# Fitting a nanobody to ribosomal protein uS8

The surface this nanobody covers on bacterial small ribosomal subunit protein uS8 is a patch of strands, loops and a helical stretch. It offers hydrophobic side chains, exposed backbone and several charges. Every structure and binding effect described here is computed rather than measured.

Target sequence: MYLTDPIADMLTRVRNANAVMHEKADVPHSNAKERIAEILKEEGYISNFKVITDGNKKNIRVYLRYSGKERIIKGIKRISKPGRRVYSSVEEMPRVLSGLGIAIVSTSKGIVTDKVARRENVGGEVLAFVW

Starting nanobody: QVQLVESGGGLVQAGGSLRLSCAASGFISSILSMGWYRQAPGKQRELVAAINLLGITYYADFVKGRFTISRGNAKNTVYLQMNSLSVEDTAVYYCATVALLPSRGKLYEYWGQGTQVTVSS

The predicted pose of the binder on its target:
């Protein structure tokens, strides 16, 4: 399988590990993926993450979060994909999502949540929803 | 396109109950979440409750366990069961949805026309 969508690869690895309630998920590092991990931690969806360097290879180790037998991440949906990009202006950013979870948005000011994008008055490419 | 039709509003005594419903038509499979907002005269529209395609729910703090949002069998209908109503709950209640329309490469927010809920003392 070629990695035509590295962000989808990260989200799939996290989703799969979360579904079987593993302690952690490892993904190949990139600055974008690290920023996504930061957002997941800040929003309370994961407990932590670490960048692990082994020789010339960098990985992000994501530590998944559970409450007893319940998963904190209820779902992850990849929205914008290579071949079918999805964008939202600030004015079009849906208000209903703010009560259900977060949108991860790639903007001119970096990768941020829908709340931060609205606060900074920037639109962008909607990468994923997390619940 | 998605079209939303609300029903179930009306006049009710304080302490009473109402059930609002909202039926969606159009591209149902594109709906990511549905919710209820309300707007009282002279006030800003505020989120009441929402539910996503996975059944995860959200409630505003003022609901205080009195309201329940749920989806119908075909997942094209959302309900808001409102119990222990008070005069402060008097407002126009709007159904809203977020839809992903892949052919347009955009997310869309759709609104119903609103249904009046009036709680008398």
């Amino acid at each position: 399988m070629y990695l035509t969508d590295p962000i989808a690869d990260m989200l799939t690895r996290v989703r799969n590990a979360n579904a079987v309630m593993h302690e952690k998920a490892d993904v190949p590092h990139s600055n974008a993926k690290e920023r996504i991990a930061e957002i997941l931690k800040e929003e309370g969806y994961i407990s932590n993450f670490k960048v692990i360097t082994d020789g010339n290879k960098k990985n992000i180790r994501v530590y998944l979060r559970y409450s007893g037998k319940e998963r904190i991440i209820k779902g992850i949906k990849r929205i914008s994909k290579p071949g079918r990009r999805v964008y939202s202006s600030v004015e079009e950013m849906p208000r209903v999502l703010s009560g259900l979870g977060i949108a991860i948005v790639s903007t001119s000011k970096g990768i941020v949540t829908d709340k931060v994008a609205r606060r900074e008055n920037v639109g962008g490419e909607v990468l994923a929803f997390v619940w | 396109q998605v079209q939303l039709v609300e029903s179930g509003g009306g006049l009710v005594q304080a302490g009473g109950s109402l059930r609002l419903s909202c039926a969606a038509s159009g591209f149902i499979s594109s709906i990511l979440s549905m919710g209820w907002y309300r707007q009282a005269p002279g006030k800003q529209r505020e989120l009441v409750a929402a539910i996503n395609l996975l059944g995860i729910t959200y409630y505003a703090d003022f609901v205080k366990g009195r309201f329940t949002i749920s989806r119908g069998n075909a997942k094209n209908t959302v309900y808001l069961q409102m119990n222990s109503l008070s005069v402060e709950d008097t407002a126009v209640y709007y159904c809203a949805t977020v839809a992903l329309l892949p052919s347009r490469g955009k997310l869309y927010e759709y609104w119903g026309q609103g249904t009046q809920v009036t709680v008398s003392s």

Numbering runs sequentially along each chain, with no antibody scheme applied. Initially, the binder's CDR1 loop rests on target Lys77 and Phe129, CDR2 covers target Leu100 and Trp131, and CDR3 runs past target Tyr87, Glu92 and Pro94. Each design is built on the current lead and compared with it, beginning with this nanobody.

## I56T + K106R

What does I56T + K106R mean for binding?

Prediction: Reduced binding.

In the lead, binder Ile56 lies against target Lys74 and Trp131, while binder Lys106 forms a salt bridge with target Glu92. Threonine offers less hydrophobic surface, and arginine keeps the charge. The variant has no reliable bound structure, so contacts cannot explain the decline. The starting nanobody remains the lead.

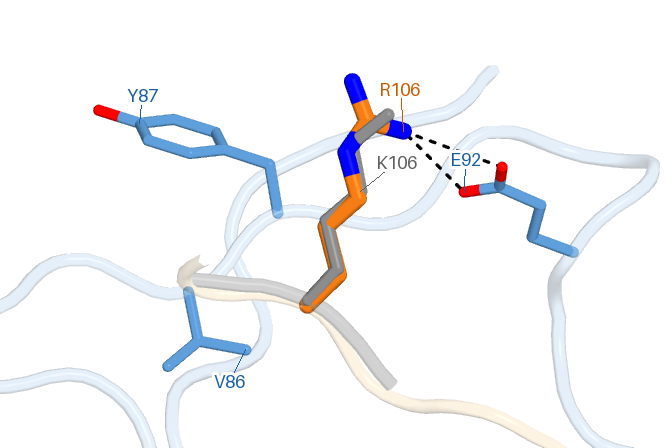
K106R near target Val86, Tyr87 and Glu92, with the old side chain gray, the new one orange and target residues blue. Only one of the repeated predictions is pictured each time, with dashes for its possible hydrogen bonds; the discussion ignores those that don't recur across predictions.

## I56M + G105F + K106Q

What is the expected outcome of I56M + G105F + K106Q?

Prediction: Probably diminished binding.

Binder Gly105 makes a backbone hydrogen bond with target Tyr87, which a bulky phenylalanine might disturb. Glutamine removes the charge facing target Glu92, and methionine puts a more flexible chain beside target Trp131. With the variant's placement uncertain, these are only possible causes. The lead stands.

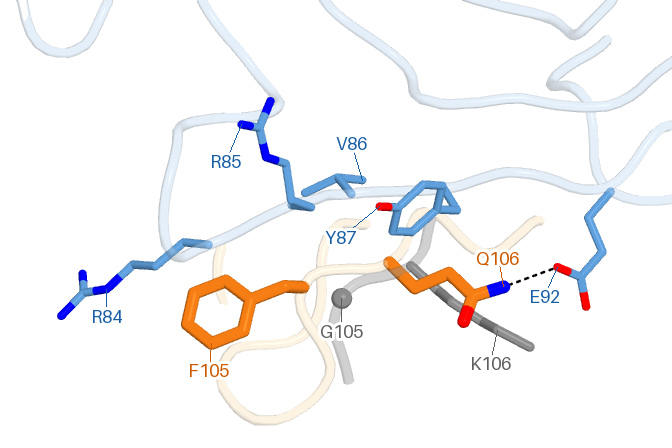
G105F and K106Q near target Arg84, Tyr87 and Glu92.

## S103D + G105I

Could S103D + G105I weaken the interaction?

Prediction: Yes, it likely does.

Binder Ser103 only grazes target Arg84, so aspartate could in principle add a charge attraction. However, branched isoleucine may restrict the binder backbone where Gly105 bonds to target Tyr87. No dependable complex emerges to check either idea, and neither substitution is kept.

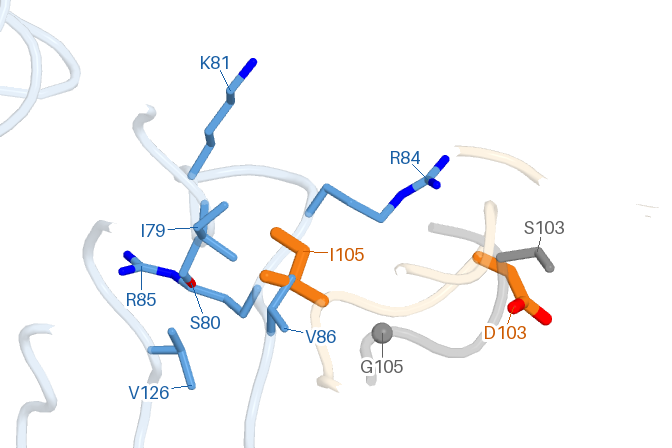
G105I and S103D overlaid on the earlier design's pose, near target Ile79, Arg84 and Val86.

## S33G + K106R + Y108K

Where does S33G + K106R + Y108K land relative to the current lead?

Prediction: Above it.

Binder Tyr108 has no lasting target contact, whereas Lys108 forms a salt bridge with target Glu92. Binder Arg106 preserves the existing bridge to that glutamate, and Gly33 only skims the target. Binder Val98 gains contact with target Leu97, while binder Glu109 trades its salt bridge with target Arg95 for a hydrogen bond to the Val96 backbone. The added charge pairing plausibly helps, though it is not isolated. All three substitutions carry forward.

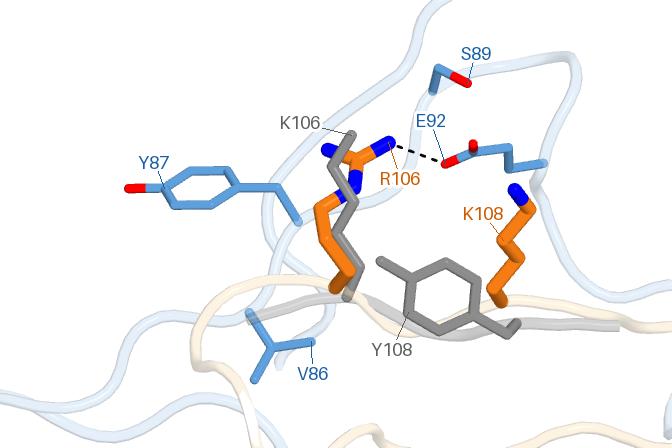
K106R and Y108K beside target Tyr87, Ser89 and Glu92.

## A50W + R106N

Is A50W + R106N an improvement in binding?

Prediction: No, a large regression.

Binder Ala50 already touches target Leu100, so tryptophan may not have room. Asparagine at binder position 106 is shorter than arginine and neutral, unable to retain the salt bridge with target Glu92. Either could hurt, but the variant cannot be placed reliably. Both are dropped.

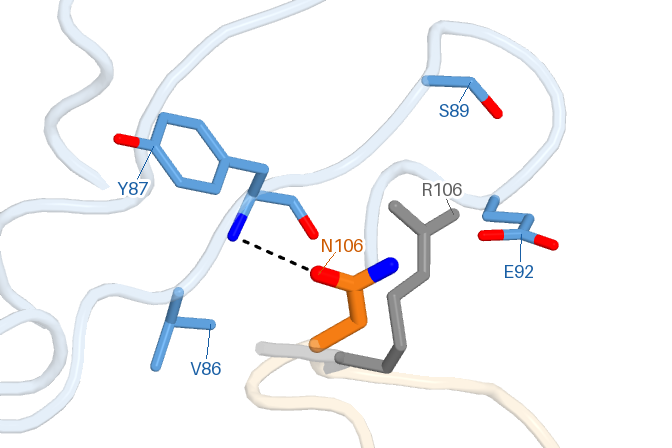
R106N beside target Tyr87, Ser89 and Glu92.

## I56T + Y58K

How does I56T + Y58K affect binding?

Prediction: Binding is reduced.

Binder Thr56 only brushes target Lys74 and loses isoleucine's contact with target Trp131. Binder Lys58 reaches target Gly99 but lacks tyrosine's packing against Leu100. Elsewhere, binder Leu32 leaves target Phe129, and binder Tyr37 loses contacts with target Arg95 and Val96. Looser packing is a likely cause, and the lead is unchanged.

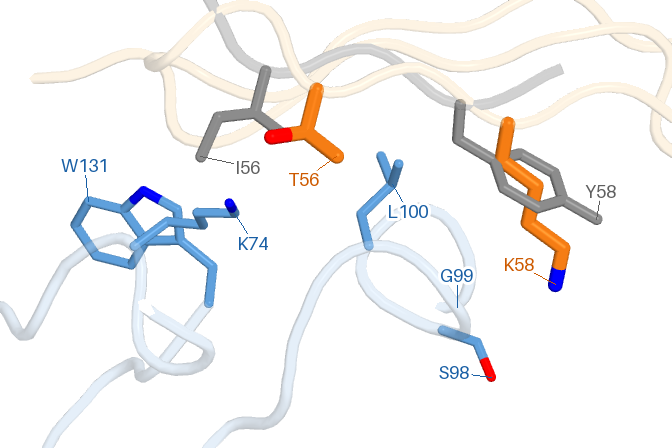
Y58K and I56T near target Lys74, Gly99, Leu100 and Trp131.

## S30E + G33A + Y58K + G105N

What should we expect from S30E + G33A + Y58K + G105N?

Prediction: Probably improved binding.

Binder Glu30 forms a salt bridge with target Lys77, where serine had no steady partner. Binder Asn105 keeps the backbone bond to target Tyr87 and adds a hydrogen bond to Arg84, while binder Leu107 also pairs with the Tyr87 backbone. This time binder Lys58 meets both target Gly99 and Leu100, and binder Ala33 touches only lightly. The new polar contacts may account for the gain. All four substitutions enter the lead.

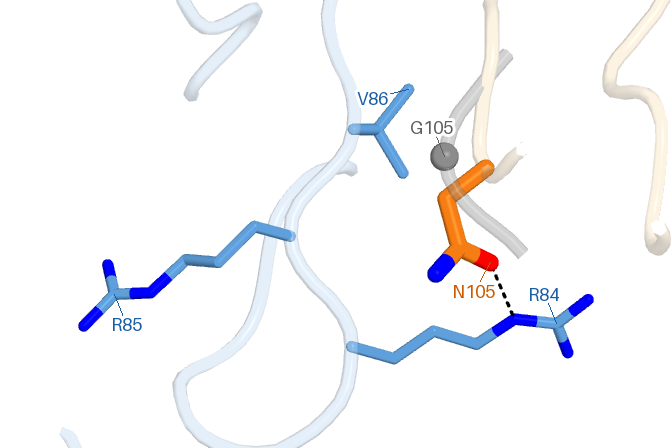
G105N beside target Arg84, Arg85 and Val86.

## S29F + L32F + R106K + L107V

Could S29F + L32F + R106K + L107V weaken binding?

Prediction: Yes, probably by a lot.

Binder Leu107 nestles against target Pro94, Val126 and Phe129, which shorter valine may struggle to reach. Phenylalanine may crowd the spot where binder Leu32 meets target Lys77 and Phe129. Binder Ser29 has no stable contact to lose, and Lys106 bridged to target Glu92 earlier. That casts suspicion on the leucine replacements, although no trustworthy structure confirms it. None is retained.

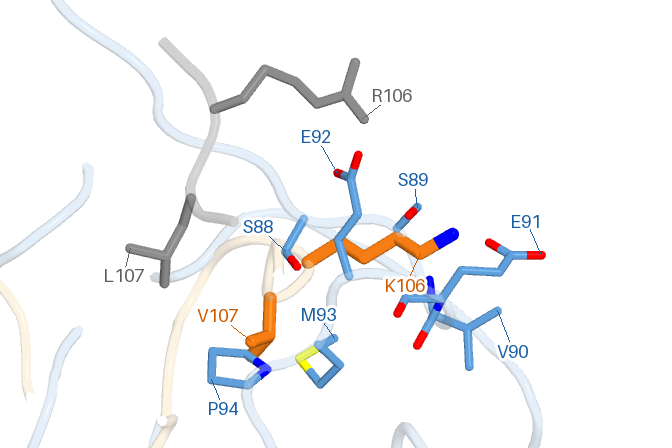
L107V and R106K overlaid on the earlier design's pose, near target Ser88, Glu92 and Pro94.

## N52S + N105G

Where does N52S + N105G stand against the current lead?

Prediction: About on par.

Binder Ser52 settles against target Trp131, which asparagine only grazed. Binder Gly105 gives up the contacts with target Arg84 but keeps the backbone bond to Tyr87. Either the Arg84 contacts matter little or the substitutions offset each other. The lead keeps both asparagines.

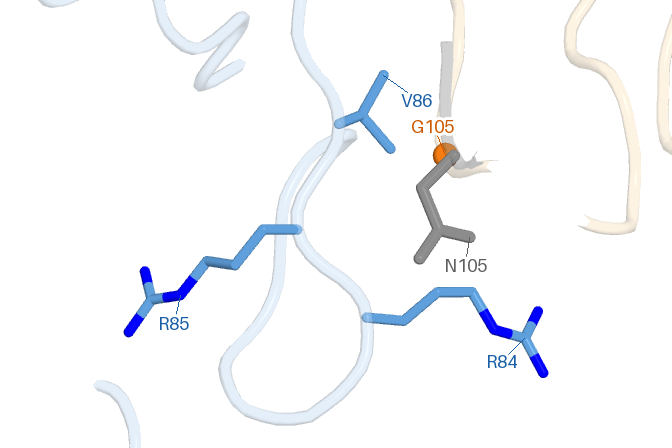
N105G beside target Arg84, Arg85 and Val86.

## E30Q + I56W

Does E30Q + I56W improve binding?

Prediction: No, it is a regression.

Neutral Gln30 on the binder loses the salt bridge to target Lys77. Binder Trp56 bonds to the backbone of target Lys74 but abandons Trp131. Binder Leu32, Leu53 and Leu107 also lose packing with target Lys77, Trp131 and Pro94, respectively. The new bond apparently cannot cover these losses, and the design is set aside.

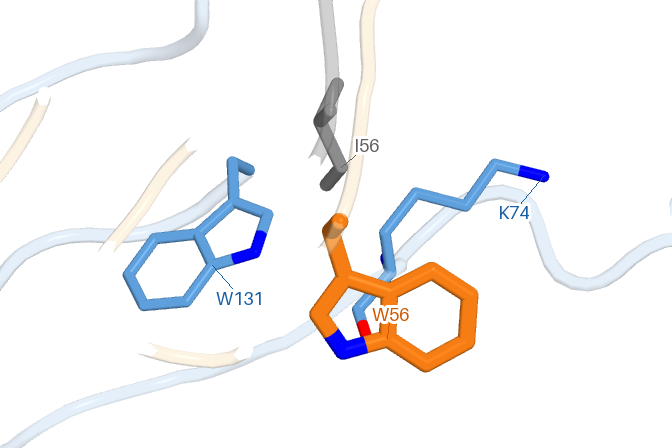
I56W with target Lys74 and Trp131.

## K58S + V98A

What is the consequence of K58S + V98A for binding?

Prediction: Enhanced binding.

Binder Ser58 exchanges lysine's packing against target Leu100 for a hydrogen bond to the Gly99 backbone. Binder Ala98 keeps valine's contact with target Pro94 and meets Leu97 in place of Val96. Binder Glu109 loses packing with target Val96 but gains a backbone bond with Glu92. Smaller side chains may let the binder sit better along the helical stretch. Both carry forward.

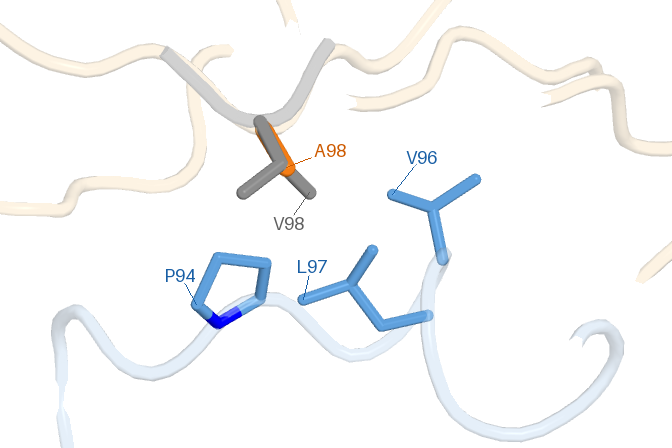
V98A near target Pro94, Val96 and Leu97.

## N52F + A98K + L101T

What outcome is expected for N52F + A98K + L101T?

Prediction: Probably much weaker binding.

Binder Lys98 reaches further than alanine, forming a salt bridge with target Asp114 and a hydrogen bond to the target Gly101 backbone. Binder Phe52 adds contact with target Leu100, while binder position 101 stays unengaged. But the nanobody shifts: its Tyr37 loses target Val96, and its Ala50 loses target Leu100. The added bulk seems to buy local contacts at the expense of overall fit. The lead holds.

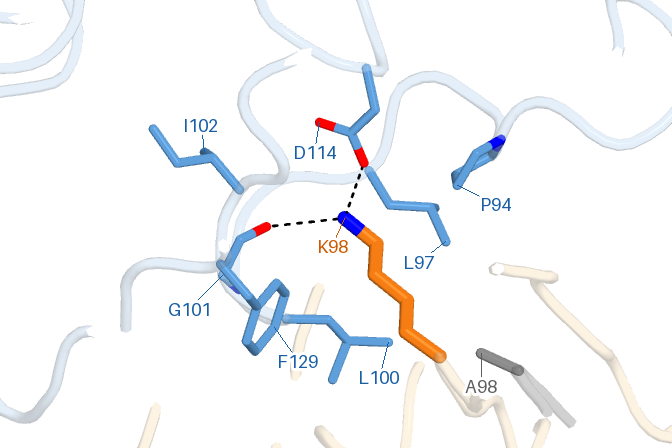
A98K among target Pro94, Leu100, Gly101, Asp114 and Phe129.

## I51Y + P102I

Could I51Y + P102I weaken the interaction?

Prediction: Unlikely; it should stay similar.

Binder position 51 only skims target Leu100, whether isoleucine or tyrosine. Replacing binder Pro102 removes just a glancing contact with target Arg84. Both positions appear peripheral, and neither substitution is adopted.

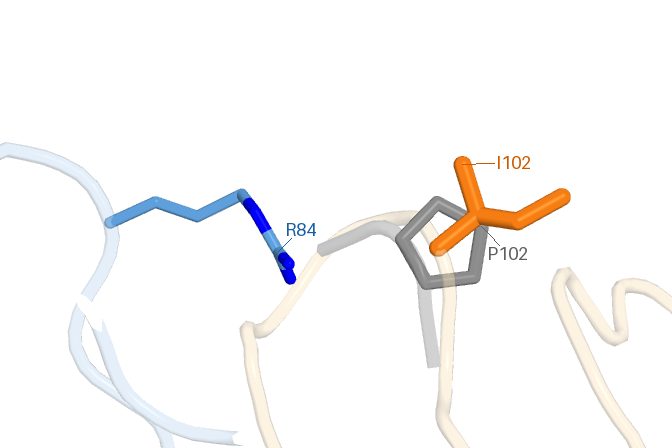
P102I near target Arg84.

## N52T + I56T

Where does N52T + I56T land relative to the current lead?

Prediction: Above it.

Both binder threonines hydrogen-bond to target Trp131 while preserving packing against it. Thr52 also reaches target Leu100 and Phe129, and Thr56 retains target Lys74. Binder Leu32 and Leu100 gain contact with target Ile79 and Val86, respectively, although binder Leu32 and Leu107 leave target Phe129.

I56T also appears in earlier losing designs, so its value may depend on its neighbours. Here, threonine's combination of methyl and hydroxyl groups seems to suit the tryptophan. Both substitutions are kept.

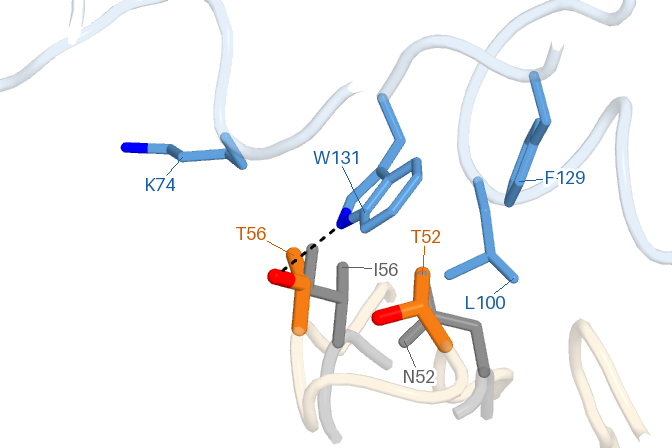
I56T and N52T with target Lys74, Leu100, Phe129 and Trp131.

## T57L + L107H

Does T57L + L107H represent an improvement in binding?

Prediction: No, a severe regression.

Binder Thr57 hardly engages target Leu100. Binder Leu107, by contrast, hydrogen-bonds through its backbone to target Tyr87 and Ser88 and lies against Pro94 and Val126. Polar, flat histidine may suit that hydrophobic spot poorly, though the variant's binding geometry is unresolved. Both substitutions are discarded.

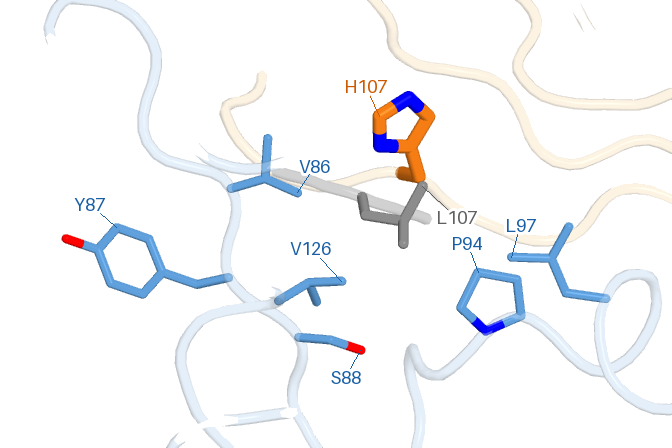
L107H among target Tyr87, Ser88, Pro94 and Val126.

## The resulting nanobody

The best design is the lead established by N52T + I56T. Relative to the start, it carries S30E + S33A + N52T + I56T + Y58S + V98A + G105N + K106R + Y108K. Its predicted binding is far better, and its interface is modelled with confidence.

Final sequence: QVQLVESGGGLVQAGGSLRLSCAASGFISEILAMGWYRQAPGKQRELVAAITLLGTTSYADFVKGRFTISRGNAKNTVYLQMNSLSVEDTAVYYCATAALLPSRNRLKEYWGQGTQVTVSS

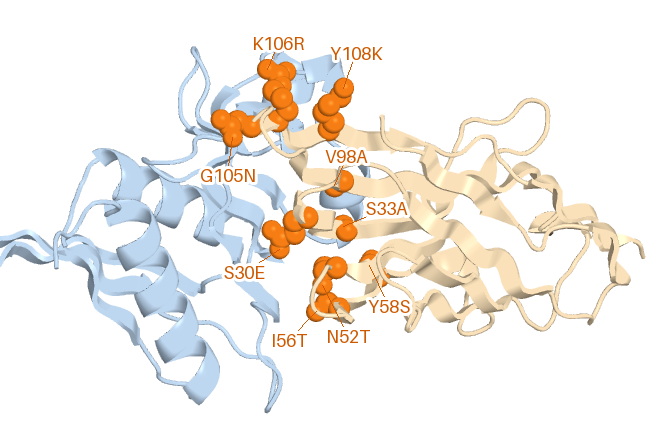
The final complex, with the target pale blue, the binder pale orange and side chains that differ from the start as orange spheres.

## What uS8 wants from a binder

Because substitutions come in groups, preferences at single positions are inferences. The predictions favor complementary charges: glutamate at binder position 30 for target Lys77, and positive side chains at 106 and 108 for target Glu92. They also favor backbone pairing from binder positions 105 and 107 to target Tyr87, with asparagine or glycine at 105 and leucine at 107. Binder Leu32 supplies packing beside target Lys77.

Along the target's helical stretch, the predictions favor small binder residues, namely Ala50, Ser58 and Ala98, with Tyr37 and Glu109 bonding to exposed target backbone. Around target Trp131, they favor threonines together at binder positions 52 and 56, supported by Leu53 and Leu54.

The changes to avoid are those that accompany weaker predicted binding: long or bulky residues at binder positions 50, 56 and 98, large hydrophobic residues at 105, loss of charge at 30 or 106, and replacement of Leu107 with valine or histidine.